The target is an AA1-like domain-containing protein from the fungal order Pleosporales, and the sequence shown may be a single domain of it.

Target sequence: MFATKAIFALLPFAFTQISQGAPSPATLTLSEILYHQSEVYSTPAHLATYGGYIDFNLTNSNPAVPGIIHCSAVGMHLTEMFFGEFNYTCASPAGVATNFTYDRPTNGFTLNQTWSEDGRKAYLASGQGSTDLSCKYTSWTNSNWTMGQLYHTENVDCAPGQLVITPEITEISGTYH

Starting binder, a 68-residue minibinder: MKTKVQIKVYEIDENNFLKEIATYEFYKNSKEAREALQKVHKEVEEALKNGKKVLAIFTIGDDDSIIG

This is the structural model for those sequences.
């Protein structure tokens, strides 16, 4: 009858990281953010017509998404521009899909970008942020207004803005190519 | 049915008259749109830096147009 010494190997669960297969870190940089709004009155009693745009350059620090992606949205409404956070598509290279929203009251952006690394795994970056824009507000009134002429305009023109977003990155079901 | 965008850039002279200085036309969501918007921005920016009064007037298809 032999006594066997059992050696317990302590499993270092506290030292083993649970994060396995973590995606490569990335930051999303919005640069040269351009904003414009025109508020136009055709008569002293008429409701305004609004026109405007948001335009920016987007870069991803991950080398799998090289180069500059240009994002823009242009519209004309009977209400102020960029309320209601419509989803806009950027012009992305093959294998990359990029969408954004912009909210004028907060200068808030939401970005979603998908890409693949080595054609094997696909990733989604999702993030949001806001930045102050330095804007000039100008107006013009037609002192000699008659029917058929513009009556009054108010304009917002902002100096180029910048925003850095640290997105949440998740692996998604991938397809090659 | 594509949506066409027109942007006219005006300077306002010392007599309070509008003088058209540029016109940009493009289809919404086209690659030409981004280039046009950058040109509009730079033109407005330059005019404001030179102490000029400037405005941009947008004309696009109805956003409530019946589709189909």
């Amino acid at each position: 009858m032999f006594a066997t010494k059992a050696i317990f190997a302590l499993l270092p669960f506290a030292f083993t990281q649970i994060s396995q297969g973590a995606p490569s870190p990335a930051t999303l940089t919005l640069s040269e953010i351009l904003y414009h709004q025109s508020e136009v009155y055709s008569t002293p009693a008429h409701l305004a017509t609004y026109g405007g745009y948001i335009d920016f350059n987007l870069t991803n620090s991950n080398p799998a998404v090289p180069g500059i992606i240009h994002c823009s949205a242009v519209g004309m409404h009977l209400t102020e521009m960029f309320f209601g956070e419509f989803n806009y598509t950027c012009a992305s290279p093959a294998g990359v899909a990029t969408n954004f929203t912009y909210d004028r009251p907060t200068n808030g952006f939401t970005l979603n970008q998908t890409w693949s690394e080595d054609g094997r795994k696909a990733y989604l970056a999702s993030g949001q942020g806001s930045t102050d824009l330095s804007c000039k507000y100008t107006s013009w009134t037609n002192s000699n207004w008659t029917m058929g002429q513009l009556y009054h305009t108010e304009n917002v023109d902002c100096a180029p803005g910048q925003l850095v977003i640290t997105p949440e990155i998740t692996e998604i079901s991938g397809t090659y190519h | 049915m594509k949506t066409k965008v027109q942007i006219k850039v005006y300077e306002i002279d010392e007599n309070n008259f509008l003088k058209e200085i540029a016109t940009y036309e493009f289809y919404k969501n086209s690659k030409e749109a981004r280039e046009a918007l950058q040109k509009v921005h730079k033109e407005v920016e330059e005019a404001l830096k030179n102490g000029k009064k400037v405005l941009a007037i947008f004309t696009i298809g109805d956003d409530d147009s019946i589709i189909g």

The site is a surface of β-strands and adjoining loops, where hydrophobic and aromatic target residues such as L34, Y53, V74, M76 and W140 lie among polar ones such as D55, H70 and N155. The binder faces it with three strands and a helix. Every structure and every effect on binding described here is computed, not measured. Each mutant is compared with the reference, the best design up to that point, beginning with the starting binder. Mutations always refer to the binder.

## Mutant 1: F26I and H41Q

With F26I in strand 2 and H41Q in the helix, predicted binding is greatly reduced. Binder F26 rests against target V74, a contact the smaller isoleucine does not hold, while Q41 still meets target L34 as the histidine does. Lost hydrophobic packing is a plausible cause, though either mutation could contribute.

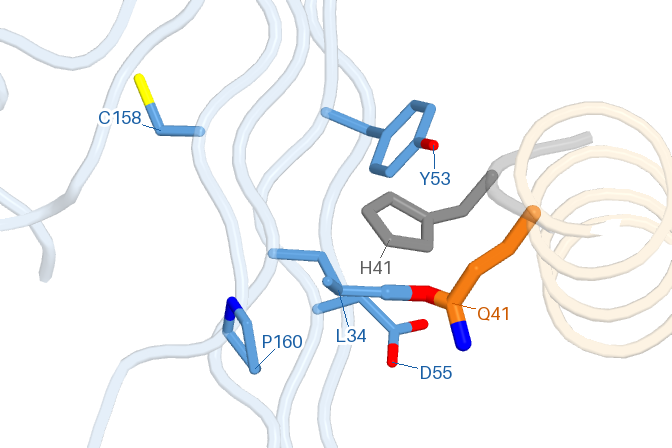
H41Q near target L34, Y53 and D55, with the old side chain in gray, the new one in orange and target residues in blue. These views use one predicted model apiece and draw its polar contacts as dashes; the text counts only contacts that most of the models share.

## Mutant 2: R34M and F58A

The combination of R34M in the helix and F58A in strand 3 is predicted to be strongly deleterious. The model cannot place this mutant reliably. In the reference, binder R34 hydrogen-bonds to target H70, and binder F58 lies against a broad patch including target H36, G51, G52, Y53, V74 and M76. Methionine lacks the hydrogen-bond donors of arginine, and alanine probably leaves that patch uncovered.

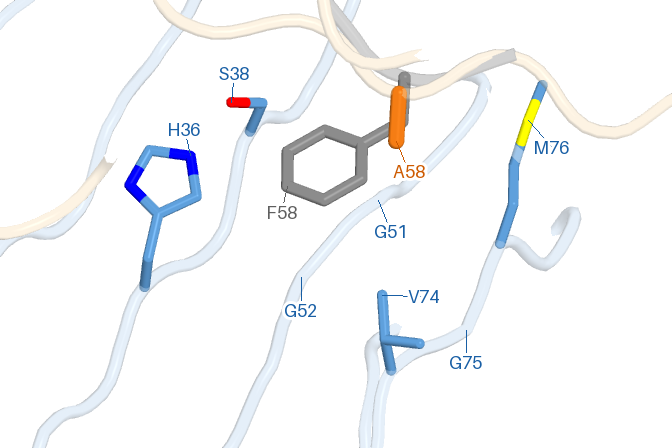
F58A, laid onto the reference pose, among target H36, G51, G52, V74 and M76.

## Mutant 3: K28I and L48M

A binder carrying K28I in a loop and L48M in the helix is less likely to bind, by the model. I28 still contacts target V74, but M48 keeps only target K136 and gives up the leucine's contact with target D157. Binder I57 also comes away from target V40 and L150, suggesting a looser fit along strand 3.

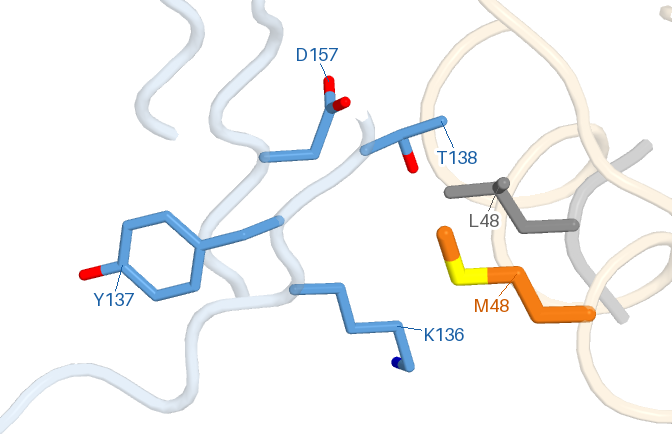
L48M beside target K136, T138 and D157.

## Mutant 4: H41R

H41R alone sharply reduces predicted binding. The arginine keeps the histidine's contact with target L34 and adds a salt bridge to target E32, but binder V5 and K28 both lose touch with target V74. The new ion pair may come at the expense of packing elsewhere.

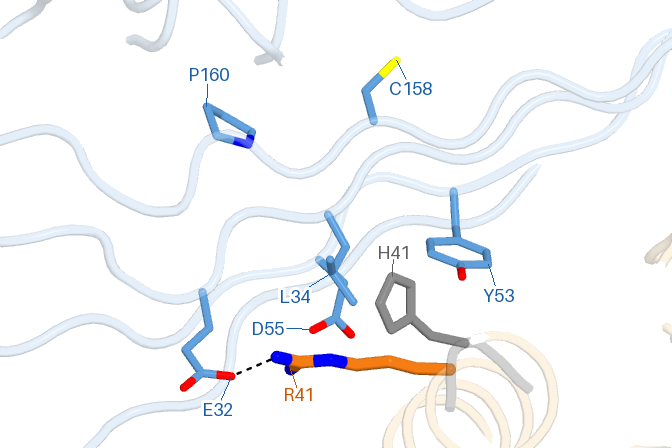
H41R with target E32, L34 and Y53.

## Mutant 5: R34K and L37M

Two conservative helix mutations, R34K and L37M, are together predicted to be highly deleterious. K34 trades the hydrogen bond to target H70 for a salt bridge to target D55. M37 reaches target Y53 but, unlike leucine, misses target V74, and the backbone hydrogen bond from binder A56 to target S38 disappears. Preserving charge and hydrophobicity does not guarantee the same fit.

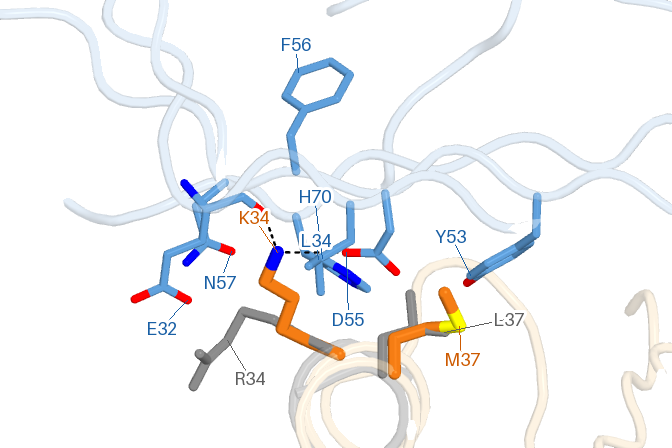
R34K and L37M near target Y53, D55 and H70, with the reference binder laid onto the new pose.

## Mutant 6: V5F and L18M

V5F in strand 1 and L18M in strand 2 make the binder far less likely to bind, by the model. The original valine contacts target V74, and the leucine contacts target W140. No dependable pose emerges for the mutant, so crowding by the larger phenylalanine is only a conjecture.

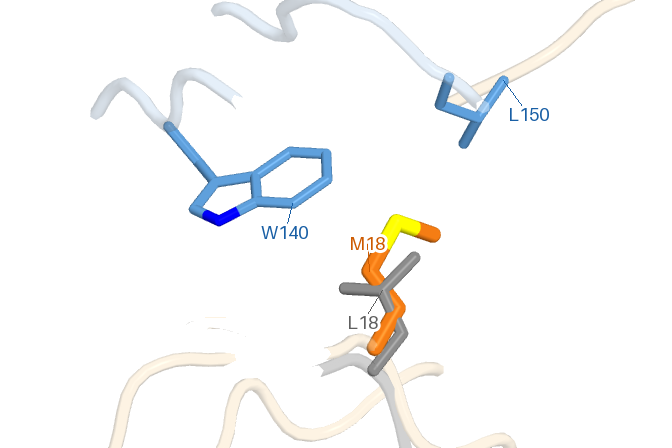
L18M, laid onto the reference pose, next to target W140 and L150.

## Mutant 7: L55E

With L55E in strand 3, predicted binding is improved. Leucine contacts target T153, and glutamate keeps that contact, adds target V40 and hydrogen-bonds to target N155. This partly polar surface seems to suit a side chain with a hydrocarbon stem and a polar tip. The pose also shifts: binder N16 moves its hydrogen bond from target W140 to N142, and binder N15 gains a backbone hydrogen bond with target Q149. This mutant becomes the reference.

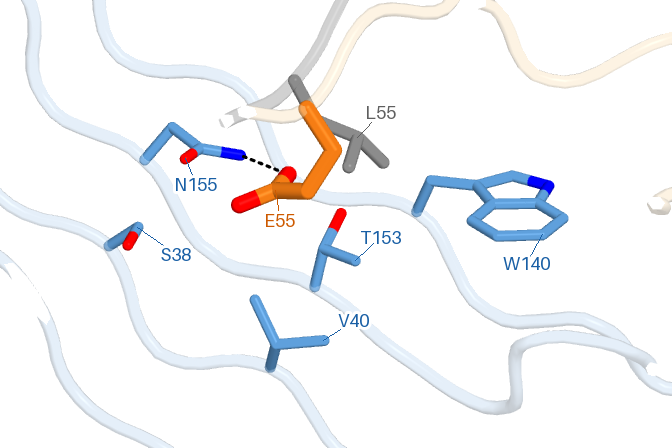
L55E with target V40, T153 and N155.

## Mutant 8: E55D and I66L

Pairing E55D with the loop mutation I66L is predicted to be strongly deleterious. The shorter aspartate still hydrogen-bonds to target N155 but no longer reaches target V40. L66 keeps the isoleucine's contacts with target H77, E80 and F86 and loses M81. These modest changes do not readily explain so large an effect.

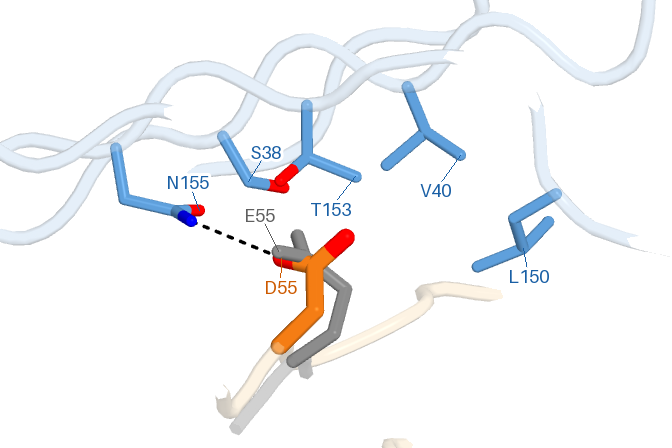
E55D with target V40, T153 and N155.

## Mutant 9: R34H and K53H

R34H in the helix and K53H in strand 3 are jointly predicted to be beneficial. In the current reference, R34 spreads across target E32, D55, F56, N57 and H70, forming salt bridges with the acids. The more compact histidine hydrogen-bonds to target D55 and H70, and binder Q38 switches its hydrogen bond from target E32 to D55. Binder H53 lies against target W140, as the lysine does.

A better-fitting polar network may be responsible, but the two mutations cannot be separated. Both join L55E in the new reference.

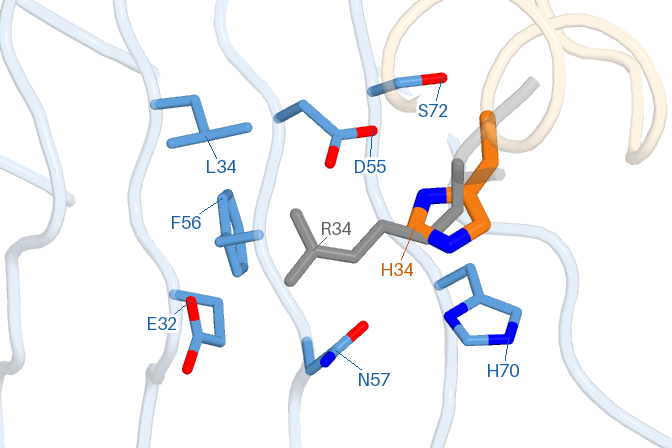
R34H with target E32, D55, N57 and H70.

## Mutant 10: H41R

When H41R is made in this new background, predicted binding is essentially unchanged. Arginine simply contacts target L34, as histidine does, with no salt bridge to target E32. The contrast with mutant 4 shows how much a mutation's effect can depend on the surrounding design. The reference keeps H41.

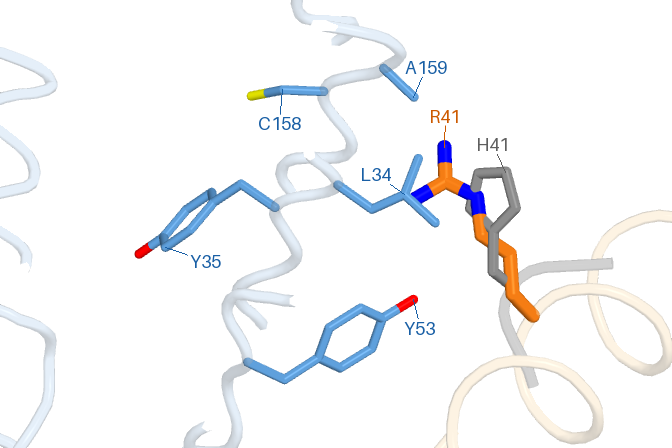
H41R near target L34, Y35, Y53 and C158.

## Mutant 11: A56S and I60K

The strand 3 mutations A56S and I60K greatly reduce predicted binding. The binder adopts a different pose, in which position 56, formerly grazing target S38 and V40, hydrogen-bonds to target H77. Binder I60 sits against target M76, whereas K60 finds no stable partner. A charged side chain probably suits that hydrophobic spot poorly.

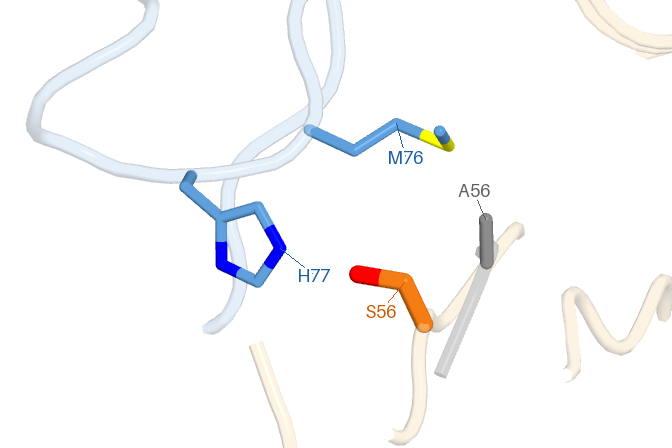
A56S near target M76 and H77, with the reference binder laid onto the new pose.

## Mutant 12: E55D and A56L

E55D together with A56L is predicted to be neutral. Aspartate preserves the hydrogen bonds to target T153 and N155 but loses target L150, while the larger L56 reaches target H36. The gain may offset the loss. Aspartate at position 55 is thus tolerated in this setting, which cautions against blaming it alone for mutant 8. Neither mutation is kept.

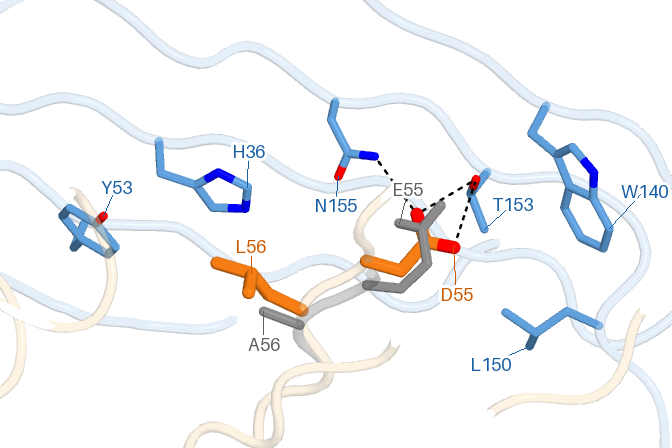
E55D and A56L with target H36, L150, T153 and N155.

## Mutant 13: Q38W and F58S

With Q38W in the helix and F58S in strand 3, the binder is less likely to bind, by the model. Tryptophan gives up the glutamine's hydrogen bond to target D55 and leans on target L34 and P160. Serine hydrogen-bonds to target H36 and S38 in a shifted pose, but these bonds probably cannot replace the broad surface covered by the phenylalanine ring.

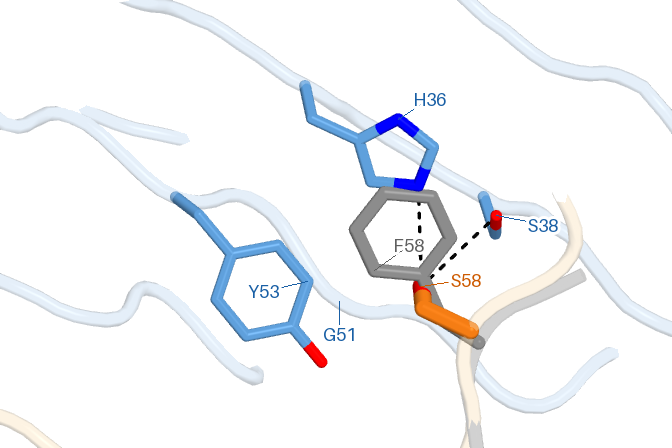
F58S near target H36, S38, G51 and Y53, with the reference binder laid onto the new pose.

## Mutant 14: N15D and K28L

The loop mutations N15D and K28L are predicted to be severely deleterious. Position 15 keeps its backbone hydrogen bond with target Q149. Binder K28 lies along target V74, hydrogen-bonds to its backbone and forms a salt bridge with target E80, whereas leucine only brushes V74. Losing these polar contacts is the likelier cause, although the added negative charge may also matter.

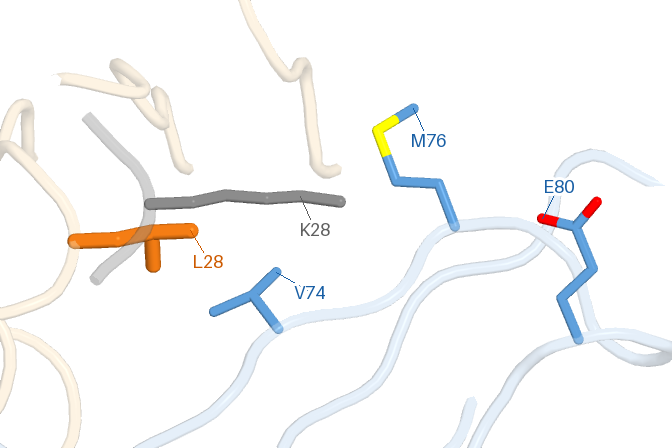
K28L with target V74, M76 and E80.

## Mutant 15: F17Y

F17Y in strand 2 leaves predicted binding about the same. Phenylalanine touches the target loop at G148 and Q149, and tyrosine keeps only Q149. The added hydroxyl brings no evident gain, and the reference stays as it is.

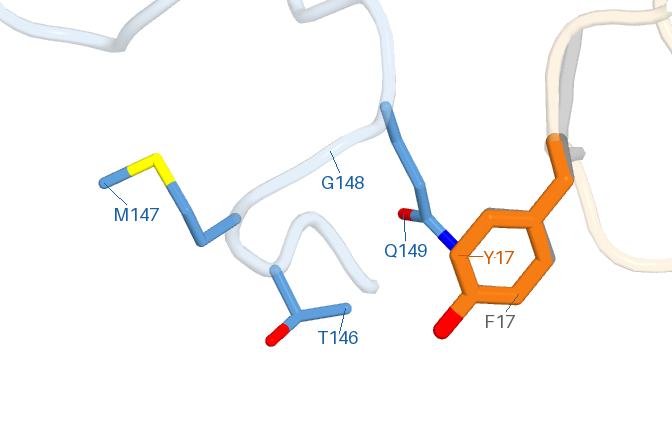
F17Y beside target M147, G148 and Q149.

## Mutant 16: L37D and E55S

L37D in the helix with E55S in strand 3 yields a mutant far less likely to bind, by the model. Its position on the target is uncertain. Aspartate would put a charge where binder L37 meets target Y53 and V74, and serine is probably too short to match the glutamate's hydrogen bonds to target T153 and N155.

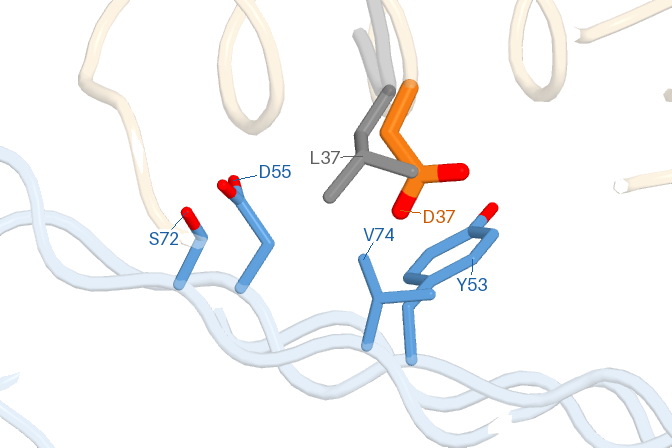
L37D, laid onto the reference pose, near target Y53, D55 and V74.

## Mutant 17: F17K and I66P

F17K in strand 2 and I66P in a loop are predicted to be neutral as a pair. Lysine loses target G148 and makes only glancing contact with target Q149. In this background, neither isoleucine nor proline at position 66 engages the target consistently. Both positions appear peripheral, and the mutations are not retained.

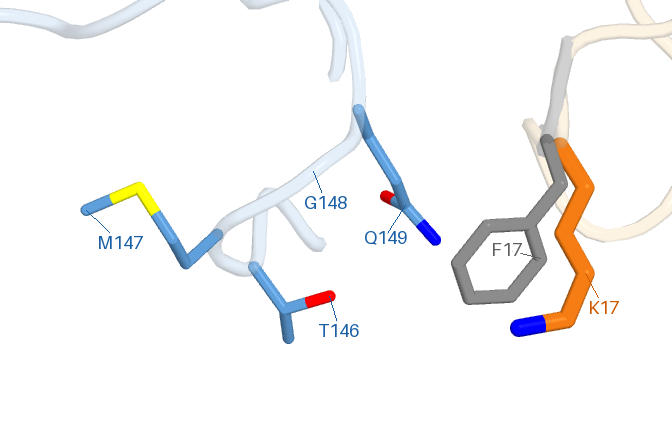
F17K beside target M147, G148 and Q149.

## Mutant 18: A33Q and H41R

With A33Q and H41R, both in the helix, predicted binding is improved. Alanine scarcely reaches target S72, but glutamine hydrogen-bonds to its side chain and backbone and rests against target V74. R41 keeps the contact with target L34, lies against and hydrogen-bonds to target Y53, and also bonds to the backbone of target Y35 and C158.

Because H41R alone is neutral in the same reference, the gain appears to require A33Q, either by itself or by helping the arginine settle into these contacts. Both mutations are carried forward.

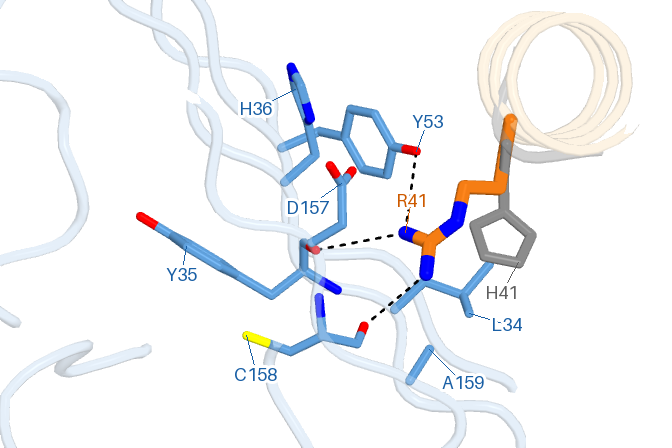
H41R with target L34, Y35, Y53 and C158.

## The resulting design

Mutant 18 is the best design overall. It carries A33Q, R34H, H41R, K53H and L55E, its modelled interface is confident, and its predicted binding is greatly improved over the start.

Final binder sequence: MKTKVQIKVYEIDENNFLKEIATYEFYKNSKEQHEALQKVRKEVEEALKNGKHVEAIFTIGDDDSIIG

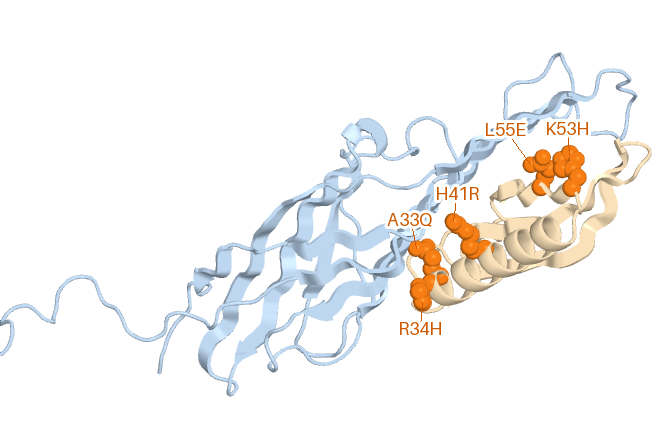
The final complex, with the target in pale blue, the binder in pale orange and the side chains that differ from the start as orange spheres.

## What the target favors

The predictions favor a hydrophobic center over target Y53, V74 and M76. Binder position 58 supplies a large aromatic ring, which also covers target G51 and G52, where the absence of side chains leaves room. Binder L37, F26, I60 and V5 complete the patch. Every mutant altering these positions has reduced predicted binding, although each carries a second mutation.

Around this center, the predictions favor well-placed hydrogen bonds: from binder Q33 to target S72, from binder H34 and Q38 to target D55, and from binder E55 to target T153 and N155. L55E is the only gain shown by a mutation on its own. Lysine at binder position 28 suits target E80, while arginine at binder position 41 is part of an improvement only alongside Q33. Binder positions 17 and 66 appear tolerant in the later designs.

By the model, the changes to avoid are shrinking the central aromatic residues, putting charges into the hydrophobic patch and replacing binder K28 with a hydrophobic side chain. A new salt bridge or hydrogen bond is no assurance of better predicted binding when the surrounding packing is lost.